Engineer: The target is a polymerase beta nucleotidyltransferase domain-containing protein from the Parcubacteria group, and the binder is a nanobody.
Target sequence: MTNPKYLDEIRRVVEKFDPARSNRYFLFGSAARKATFRDIDLGVMGNSQSRKKLSDLRDYFYDSRIPYKVDVVDFDEADSDFREHVIHDESLIWIR
Starting nanobody: QVQLVESGGGSVQAGGSLRLSCAASGNTSDLVFMGWFRQGPGKEREGVASIDVDFDSAYYTDSVKGRFTISQDNAKNTIYLQMNSLKPEDTAMYFCAGLVLQPFTGDFYRVKRYWGRGTQVTVSS

Backbone model:
Amino acid sequence: MTNPKYLDEIRRVVEKFDPARSNRYFLFGSAARKATFRDIDLGVMGNSQSRKKLSDLRDYFYDSRIPYKVDVVDFDEADSDFREHVIHDESLIWIR
Amino acid sequence: QVQLVESGGGSVQAGGSLRLSCAASGNTSDLVFMGWFRQGPGKEREGVASIDVDFDSAYYTDSVKGRFTISQDNAKNTIYLQMNSLKPEDTAMYFCAGLVLQPFTGDFYRVKRYWGRGTQVTVSS
């Protein structure tokens, strides 16, 4: 389980990047399931034809106060078997 | 609670078509994804297609892309799977799945997954 303090910072970065919430954002992997982890995996999913560049989102996380690496994964471009496995996993934490 | 009811399964010859339906009922207000999974004999259940019900965005596994089409009738809380150019390898029990958001903390939500009973699809060579 990600520390609640860093959840608020993740939300703030996502809000800065996408205030209209035109994409889906969710935590997956060890940060979603465990208290101890190395990296935060953030999934992004939505209409890829109108999506802002994810490099900007990665830059925002790099410049944030989050002390962990935040790996931003584009689920519209991800391997289809991986995507279907992850998005149906009950351990996911969605950000609205 | 959400209930999912599949229909439309059956037997066809290779190259044929079938259309599956899944109707969701109950507390569907936070239902954000629906989709189809399948489980063949001696295999693990695998995803087939999913739809984001709000964005109306469809996602497919590579093995069915171009042959299967997922769609929805939002007014009826129902999704469909149009299966064309069926192969014997598509033989499986097909399950509808739904993802419902549940409050966790702040703007964060957990998910609860619901399953239908399944409908059998059999493709003979």
């Amino acid at each position: 389980m990600t520390n609640p303090k860093y959840l608020d910072e993740i939300r703030r970065v996502v809000e800065k990047f996408d205030p209209a919430r035109s994409n889906r954002y969710f935590l997956f992997g060890s940060a979603a399931r465990k208290a101890t982890f190395r990296d935060i995996d953030l999934g992004v999913m939505g209409n890829s034809q109108s999506r802002k560049k994810l490099s900007d989102l990665r830059d925002y996380f790099y410049d944030s106060r989050i002390p962990y690496k935040v790996d931003v994964v584009d689920f519209d471009e991800a391997d289809s078997d991986f995507r279907e496995h992850v998005i149906h996993d009950e351990s996911l934490i969605w950000i609205r | 609670q959400v209930q999912l009811v599949e229909s439309g399964g059956g037997s066809v010859q290779a190259g044929g078509s079938l259309r599956l339906s899944c109707a969701a009922s109950g507390n569907t207000s936070d239902l954000v994804f629906m989709g189809w999974f399948r489980q063949g004999p001696g295999k693990e259940r695998e995803g087939v297609a999913s739809i984001d019900v709000d964005f109306d965005s469809a996602y497919y596994t590579d093995s069915v892309k171009g042959r299967f089409t997922i769609s929805q009738d939002n007014a009826k809380n129902t999704i469909y799977l149009q299966m064309n150019s069926l192969k014997p390898e598509d033989t499986a029990m097909y399950f509808c799945a739904g993802l419902v958001l549940q409050p966790f903390t702040g703007d964060f939500y957990r998910v609860k997954r619901y399953w239908g009973r399944g409908t059998q699809v059999t493709v003979s060579s």
Every structure and every effect discussed here is computed, the effects being interface scores from a structure prediction model, and no experiment has confirmed any of them.

Engineer: The first variant is Ser50→Tyr, in CDR2, counting residues sequentially along each chain. What does the serine do, and what does the mutation change?

Analyst: Ser50 hydrogen-bonds to the target's Glu84 and His88. The mutation is predicted to leave binding about unchanged, so the starting design remains the current lead. Tyr50 gives up those hydrogen bonds and lies against the target's Met45, Glu84 and Ile87 instead, while the binder's Leu99 loses its contact with His88. Probably the larger aromatic surface roughly pays for the lost polar contacts.

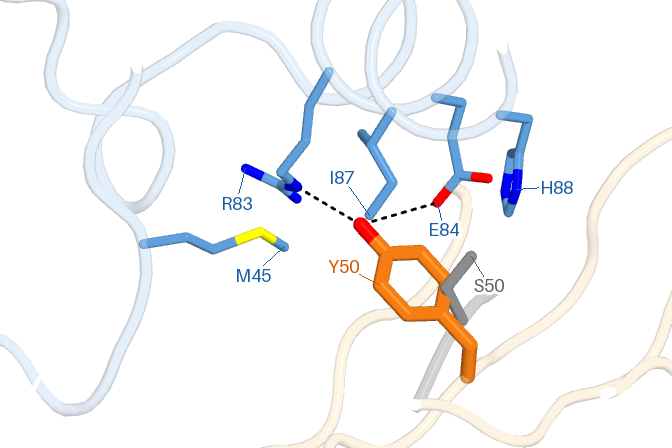
Close-up of Ser50→Tyr, with the old side chain gray, the new one orange and the target's Met45, Arg83, Glu84, Ile87 and His88 blue. Only one of the repeated predictions is pictured each time, with dashes for its possible hydrogen bonds; the text goes by what most predictions agree on, which may be fewer bonds.

Engineer: Next come four mutations together: Tyr59→Phe + Leu99→Pro + Leu101→Val + Tyr109→His. Tyr59 is in CDR2, the others in CDR3. What do the old residues touch?

Analyst: Tyr59 rests on the target's Met45 and Arg83 and hydrogen-bonds to Asp76. Leu99 touches His88, and Leu101 sits against Trp94 and Arg96. Tyr109 pairs backbone to backbone with Trp94 and also covers Arg96. The combination is predicted to impair binding severely, and the current lead stays. The model no longer places the nanobody reliably, so there are no new contacts to read. Proline's rigidity in a contact loop may contribute, but four simultaneous changes can't be separated.

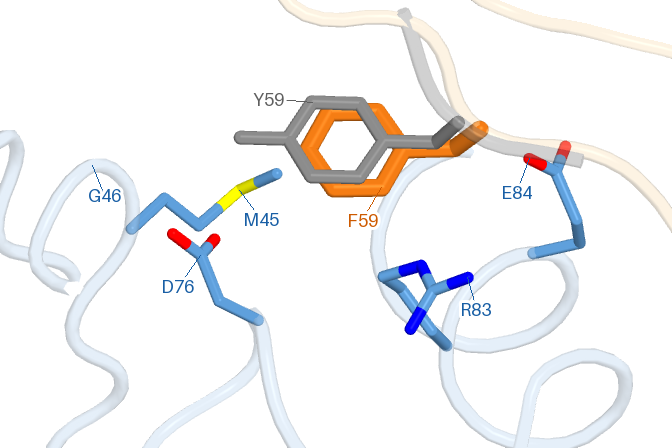
Close-up of Tyr59→Phe, with the target's Met45, Gly46, Asp76, Arg83 and Glu84.

Engineer: Now Tyr109→Phe alone, which removes just the hydroxyl from that CDR3 side chain. Does the change matter?

Analyst: Binding is predicted to stay about the same, and the current lead is kept. Phe109 retains both the backbone pairing with the target's Trp94 and the contact with Arg96. The likely reading is that the ring matters here and the hydroxyl, which makes no listed hydrogen bond, does not.

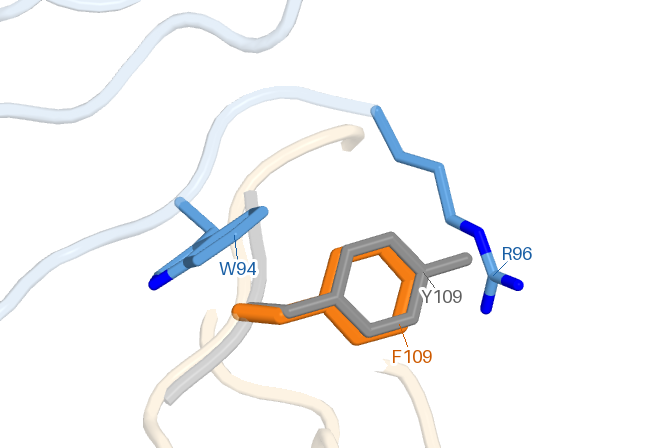
Close-up of Tyr109→Phe beside the target's Trp94 and Arg96.

Engineer: The following variant is Asp30→Tyr + Asp52→Ser + Phe108→Ala + Tyr109→Phe, spanning all three CDRs. What is at stake at each position?

Analyst: Asp30, in CDR1, only grazes the target's Arg96. Asp52, in CDR2, forms a salt bridge with Arg24. In CDR3, Phe108 is buried among Leu7, Arg11, Ile93 and Ile95, and Tyr109 makes the contacts just described. Together the mutations are predicted to impair binding drastically, with no dependable placement of the binder, so the current lead stands. Tyr109→Phe is neutral alone, which points to the other three. Losing the aspartate's charge and the phenylalanine's bulk are both plausible causes, but neither is isolated.

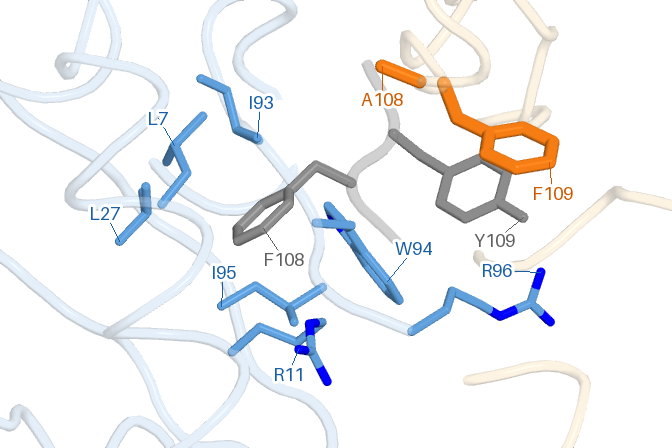
Close-up of Phe108→Ala and Tyr109→Phe, the variant laid onto the earlier design's pose, with the target's Leu7, Arg11, Leu27, Ile93, Trp94, Ile95 and Arg96.

Engineer: Val111→Lys is a single mutation late in CDR3. What surrounds the valine, and how does lysine fare?

Analyst: Val111 nestles against the target's Glu90 and Trp94. Lysine is predicted to impair binding severely, and the current lead is unchanged. The model loses confidence in the whole arrangement. Although Glu90 offers an opposite charge, the longer side chain is probably too big for this close-fitting spot.

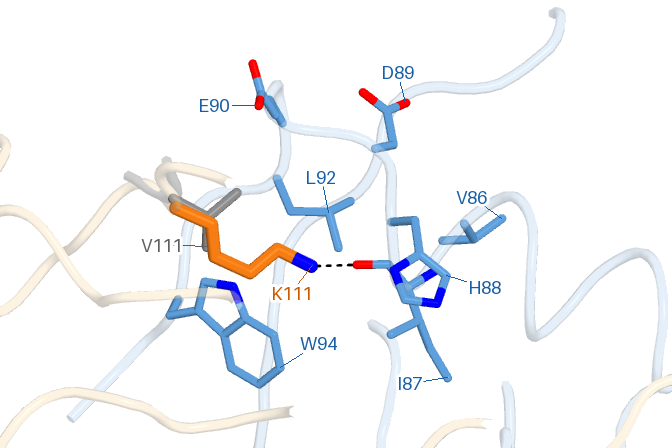
Close-up of Val111→Lys, with the target's Val86, Ile87, His88, Asp89, Glu90, Leu92 and Trp94.

Engineer: Leu99→Lys also puts a lysine in CDR3, this time where leucine touches the target's His88. What follows?

Analyst: This variant is predicted to impair binding, though less drastically, and the current lead holds. Lys99 still touches His88 and gains hydrogen bonds to it and to the backbone of Ile87. Elsewhere, Ser50 loses its hydrogen bond to Glu84, and Phe33 loses its contact with Ile87. Perhaps the new polar contacts don't repay the cost of placing a charge where a nonpolar side chain sat.

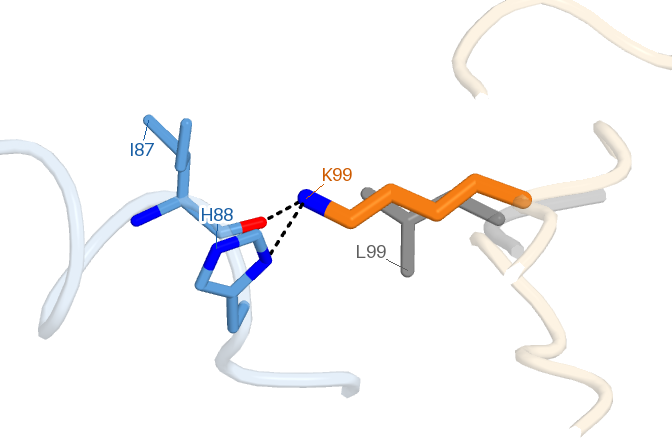
Close-up of Leu99→Lys near the target's Ile87 and His88.

Engineer: Back in CDR2, Phe55→Leu swaps an aromatic side chain for a smaller nonpolar one. Phe55 covers the target's Ser22, Asn23 and Arg24. Does leucine do the same job?

Analyst: It is predicted to bind about equally well, so the current lead doesn't change. Leu55 reaches the same three residues, and the binder's Ser57 and Tyr59 both gain a hydrogen bond to the backbone of Gly46. The spot seems to ask for a nonpolar side chain without strictly needing a ring.

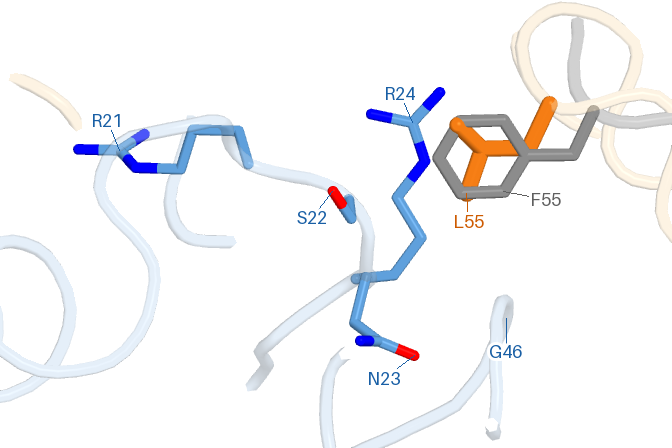
Close-up of Phe55→Leu, with the target's Arg21, Ser22, Asn23, Arg24 and Gly46.

Engineer: The same leucine now comes with company: Asp52→Trp + Phe55→Leu + Phe104→Val + Lys112→Arg. What do the other three positions contribute beforehand?

Analyst: Asp52 holds its salt bridge with the target's Arg24. Phe104, in CDR3, lies on Met1 and Ile93, while Lys112 makes only marginal contact with Glu90. This combination is predicted to impair binding greatly, and the current lead stays put. Trp52 now covers Arg24, Met45 and Trp94, but the salt bridge is gone. Leu55 keeps only Arg24, and Val104 only Met1. Lost charge pairing and lost bulk both fit the result, and since Phe55→Leu is neutral alone, suspicion falls on the rest.

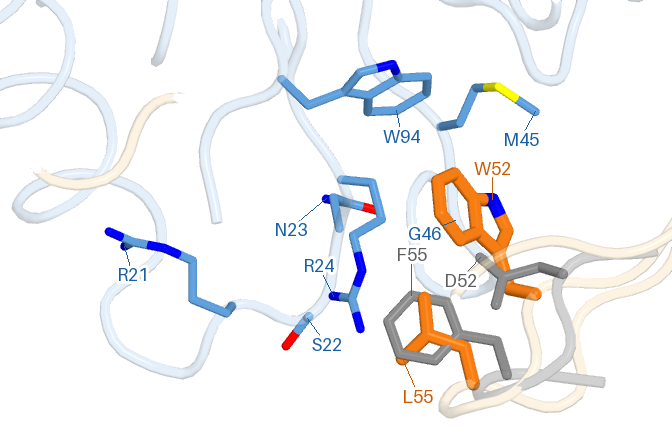
Close-up of Phe55→Leu and Asp52→Trp, with the target's Arg21, Ser22, Asn23, Arg24, Met45, Gly46 and Trp94.

Engineer: Asp54→Trp tests the other CDR2 aspartate. Asp54 also forms a salt bridge with the target's Arg24. Is it needed?

Analyst: Removing it is predicted to make little difference to binding, and the current lead remains. Trp54 leaves Arg24 and settles on Arg96. Asp52 still pairs with Arg24, which may be why the loss is tolerated.

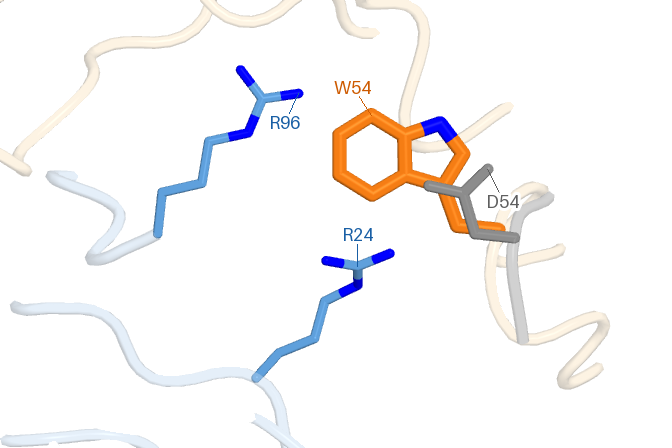
Close-up of Asp54→Trp beside the target's Arg24 and Arg96.

Engineer: Position 111 returns with Val111→Gly, which removes the side chain that touches the target's Glu90 and Trp94. What does that do?

Analyst: It is predicted to improve binding, and this variant becomes the current lead. Gly111 has only slight contact with Glu90, Leu92 and Trp94, while the binder's Val32, Phe33 and Asp52 now all lie against Arg24. With lysine failing and glycine gaining, the simplest inference is that this tight spot favors a small residue.

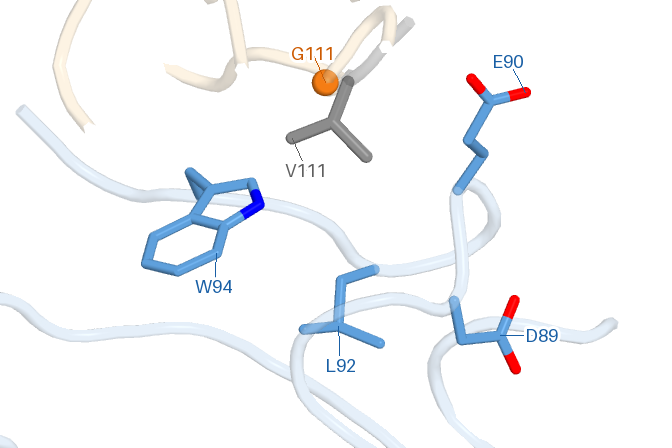
Close-up of Val111→Gly, with the target's Asp89, Glu90, Leu92 and Trp94.

Engineer: On that lead, the next variant is Ser50→Lys + Leu99→Arg + Phe108→Tyr + Tyr109→Trp. What do these residues touch now?

Analyst: Ser50 has only light contact with the target's Glu84 and His88, and Leu99 now leans on Trp94. Phe108 still fills its nonpolar site, and Tyr109 keeps its Trp94 pairing and Arg96 contact. The set is predicted to impair binding severely, with no trustworthy pose, so the current lead is retained. A positive charge in place of Leu99 is a reasonable suspect, given the lysine result, but the shares can't be divided.

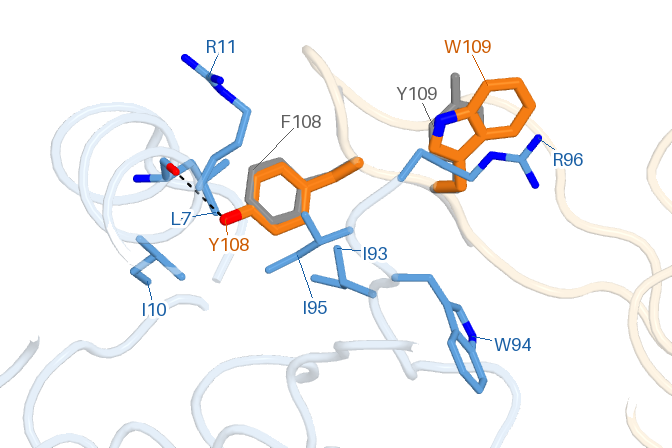
Close-up of Phe108→Tyr and Tyr109→Trp, with the target's Leu7, Ile10, Arg11, Ile93, Trp94, Ile95 and Arg96.

Engineer: Then comes Asp30→Asn + Ser50→Gly + Phe108→Glu + Lys112→Leu. Which contacts are exposed to change?

Analyst: Asp30 now has a salt bridge with the target's Arg96, which asparagine, being neutral, cannot form. Phe108 sits among Leu7, Arg11, Ile93 and Ile95. Ser50 and Lys112 make only light contacts, the latter with Glu90. The variant is predicted to impair binding drastically, and the current lead stands. Again the binder has no reliable placement. A charged glutamate in a largely nonpolar site is a likely contributor, though not a proven one.

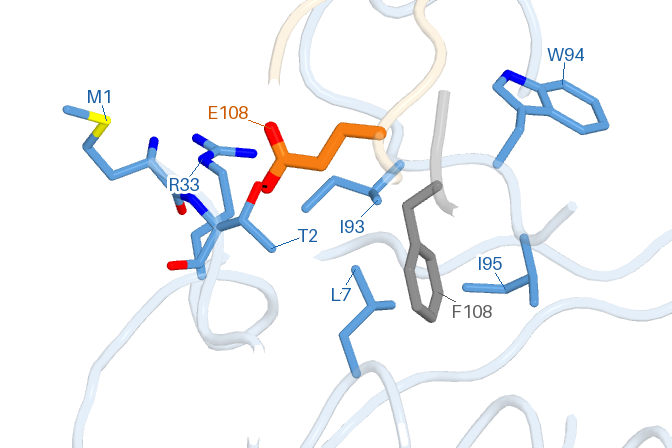
Close-up of Phe108→Glu, with the target's Met1, Thr2, Leu7, Arg33, Ile93, Trp94 and Ile95.

Engineer: Another group: Leu31→Ile + Val32→Ile in CDR1, with Arg110→Trp + Arg113→Trp in CDR3. What are the old roles and the result?

Analyst: Leu31 has no lasting contact with the target, and Val32 touches Arg24. Arg110 hydrogen-bonds to the backbone of Ser91. Arg113 lies against Glu90 and also hydrogen-bonds to it through its own backbone. Together the mutations are predicted to improve binding, and this is the new current lead. Ile32 adds contact with Trp94. Trp110 lightly meets Glu90, Leu92, Ile93 and Trp94. Trp113 covers His88, hydrogen-bonds to the backbone of Ile87 and keeps its own backbone bond to Glu90. Added nonpolar and aromatic surface is the likely theme, but no single mutation can claim the gain.

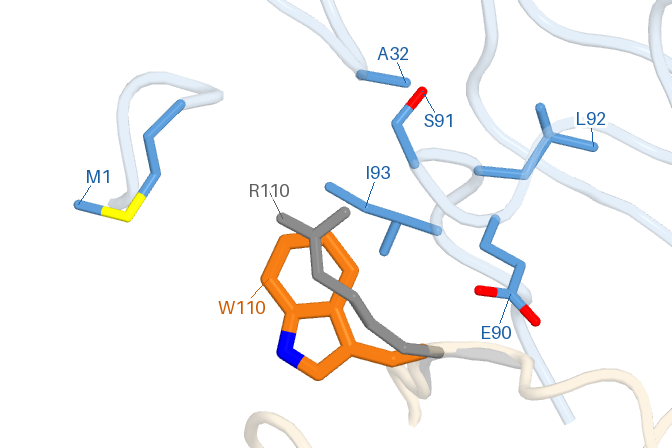
Close-up of Arg110→Trp, with the target's Met1, Ala32, Glu90, Ser91, Leu92 and Ile93.

Engineer: Tyr59→Glu changes the CDR2 tyrosine by itself. It touches the target's Met45, Asp76 and Arg83, with hydrogen bonds to Asp76 and the Gly46 backbone. Can glutamate replace it?

Analyst: The swap is predicted to impair binding, and the current lead is kept. Glu59 does form a salt bridge with Arg83, but it also brings a negative charge close to Asp76. That repulsion, along with the lost aromatic contact, probably outweighs the new pairing.

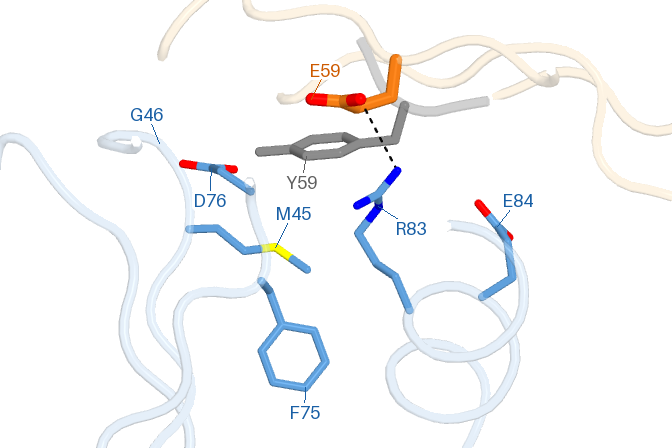
Close-up of Tyr59→Glu, with the target's Met45, Gly46, Phe75, Asp76, Arg83 and Glu84.

Engineer: Thr105→Tyr enlarges a CDR3 residue that only brushes the target's Leu7. What does the extra size bring?

Analyst: It is predicted to improve binding, and the variant takes over as the current lead. Tyr105 spreads over Pro4, Leu7 and Asp8 and hydrogen-bonds to Asp8. Asp107 also regains a salt bridge with the target's Arg11. A ring for the nonpolar surface plus a hydroxyl for the aspartate appears to suit this helix.

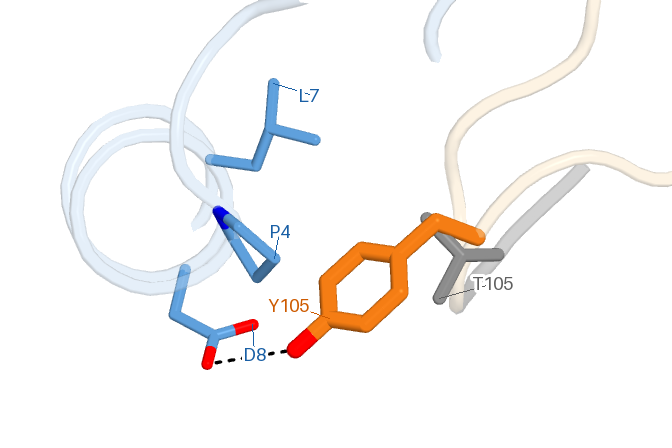
Close-up of Thr105→Tyr beside the target's Pro4, Leu7 and Asp8.

Engineer: Next is Ser57→Thr + Tyr59→Ala + Leu99→Met + Phe108→Ser. What do the four old side chains hold?

Analyst: Ser57 has a faint contact with the target's Gln49. Tyr59 covers Met45, Asp76 and Arg83 and hydrogen-bonds to Asp76. Leu99 touches Trp94, and Phe108 now reaches Leu7, Ile10, Arg11, Leu27, Ile93 and Ile95. The variant is predicted to impair binding severely, so the current lead stays. Thr57 gains Asn47 and Met99 keeps Trp94, but Ala59 and Ser108 retain only weak contacts. The salt bridges from Asp30 and Asp54 to Arg96 also disappear. Lost bulk at 59 and 108 is the likeliest explanation, though the two aren't separated.

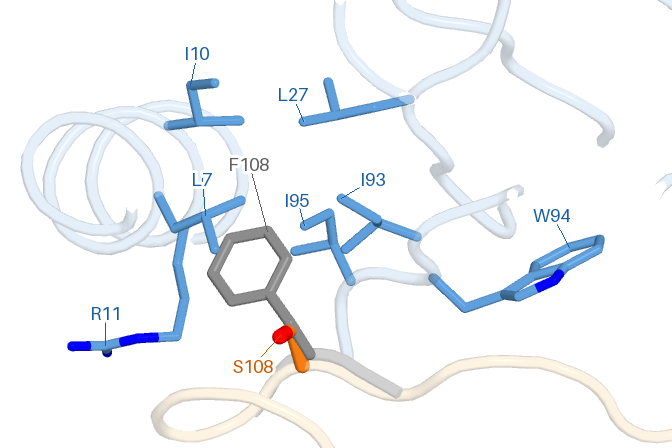
Close-up of Phe108→Ser, with the target's Leu7, Ile10, Arg11, Leu27, Ile93, Trp94 and Ile95.

Engineer: That is the last variant. Which design finishes ahead?

Analyst: The Thr105→Tyr variant, which also carries Val111→Gly and the four mutations Leu31→Ile, Val32→Ile, Arg110→Trp and Arg113→Trp. It is predicted to bind far better than the starting design.
Final sequence: QVQLVESGGGSVQAGGSLRLSCAASGNTSDIIFMGWFRQGPGKEREGVASIDVDFDSAYYTDSVKGRFTISQDNAKNTIYLQMNSLKPEDTAMYFCAGLVLQPFYGDFYWGKWYWGRGTQVTVSS

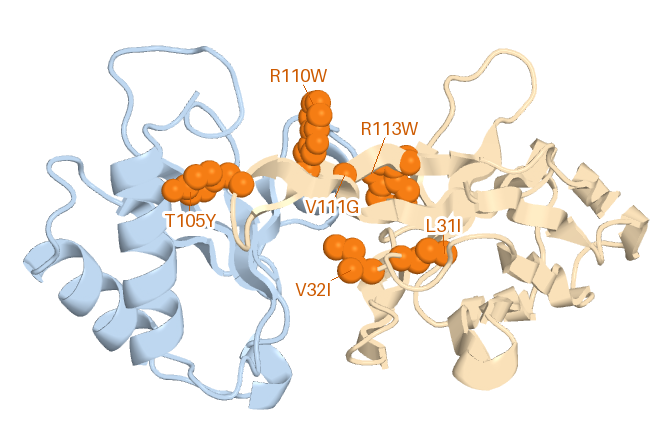
The whole final complex, with the target pale blue, the binder pale orange and the side chains that differ from the start shown as orange spheres.

Engineer: What does this target want from a binder?

Analyst: The predictions favor a large nonpolar residue at 108, set among the target's Leu7, Ile10, Leu27, Ile93 and Ile95. Every variant that replaces Phe108 fails, though always alongside other mutations. Nearby, tyrosine at 105 suits Pro4, Leu7 and Asp8.

The target's arginines favor acidic partners: Asp52 for Arg24, Asp107 for Arg11 and Asp30 for Arg96. Asp54 looks dispensable when tested alone, and losses at 52 and 30 are seen only in combinations.

Tyrosine fits 59, where it meets Met45, Arg83 and Asp76; a negative charge there is disfavored. Leucine suits 99, and lysine alone is worse. Position 111 wants to be small, with glycine ahead of valine and lysine strongly disfavored. Isoleucine at 32 and tryptophans at 110 and 113 are favored as a group, not individually.

Some positions are forgiving: 50 accepts serine or tyrosine, 55 phenylalanine or leucine, and 109 tyrosine or phenylalanine. Above all, the predictions warn against putting charge or bulk where the fit is close and nonpolar, and against counting new hydrogen bonds or salt bridges as gains without asking what they replace.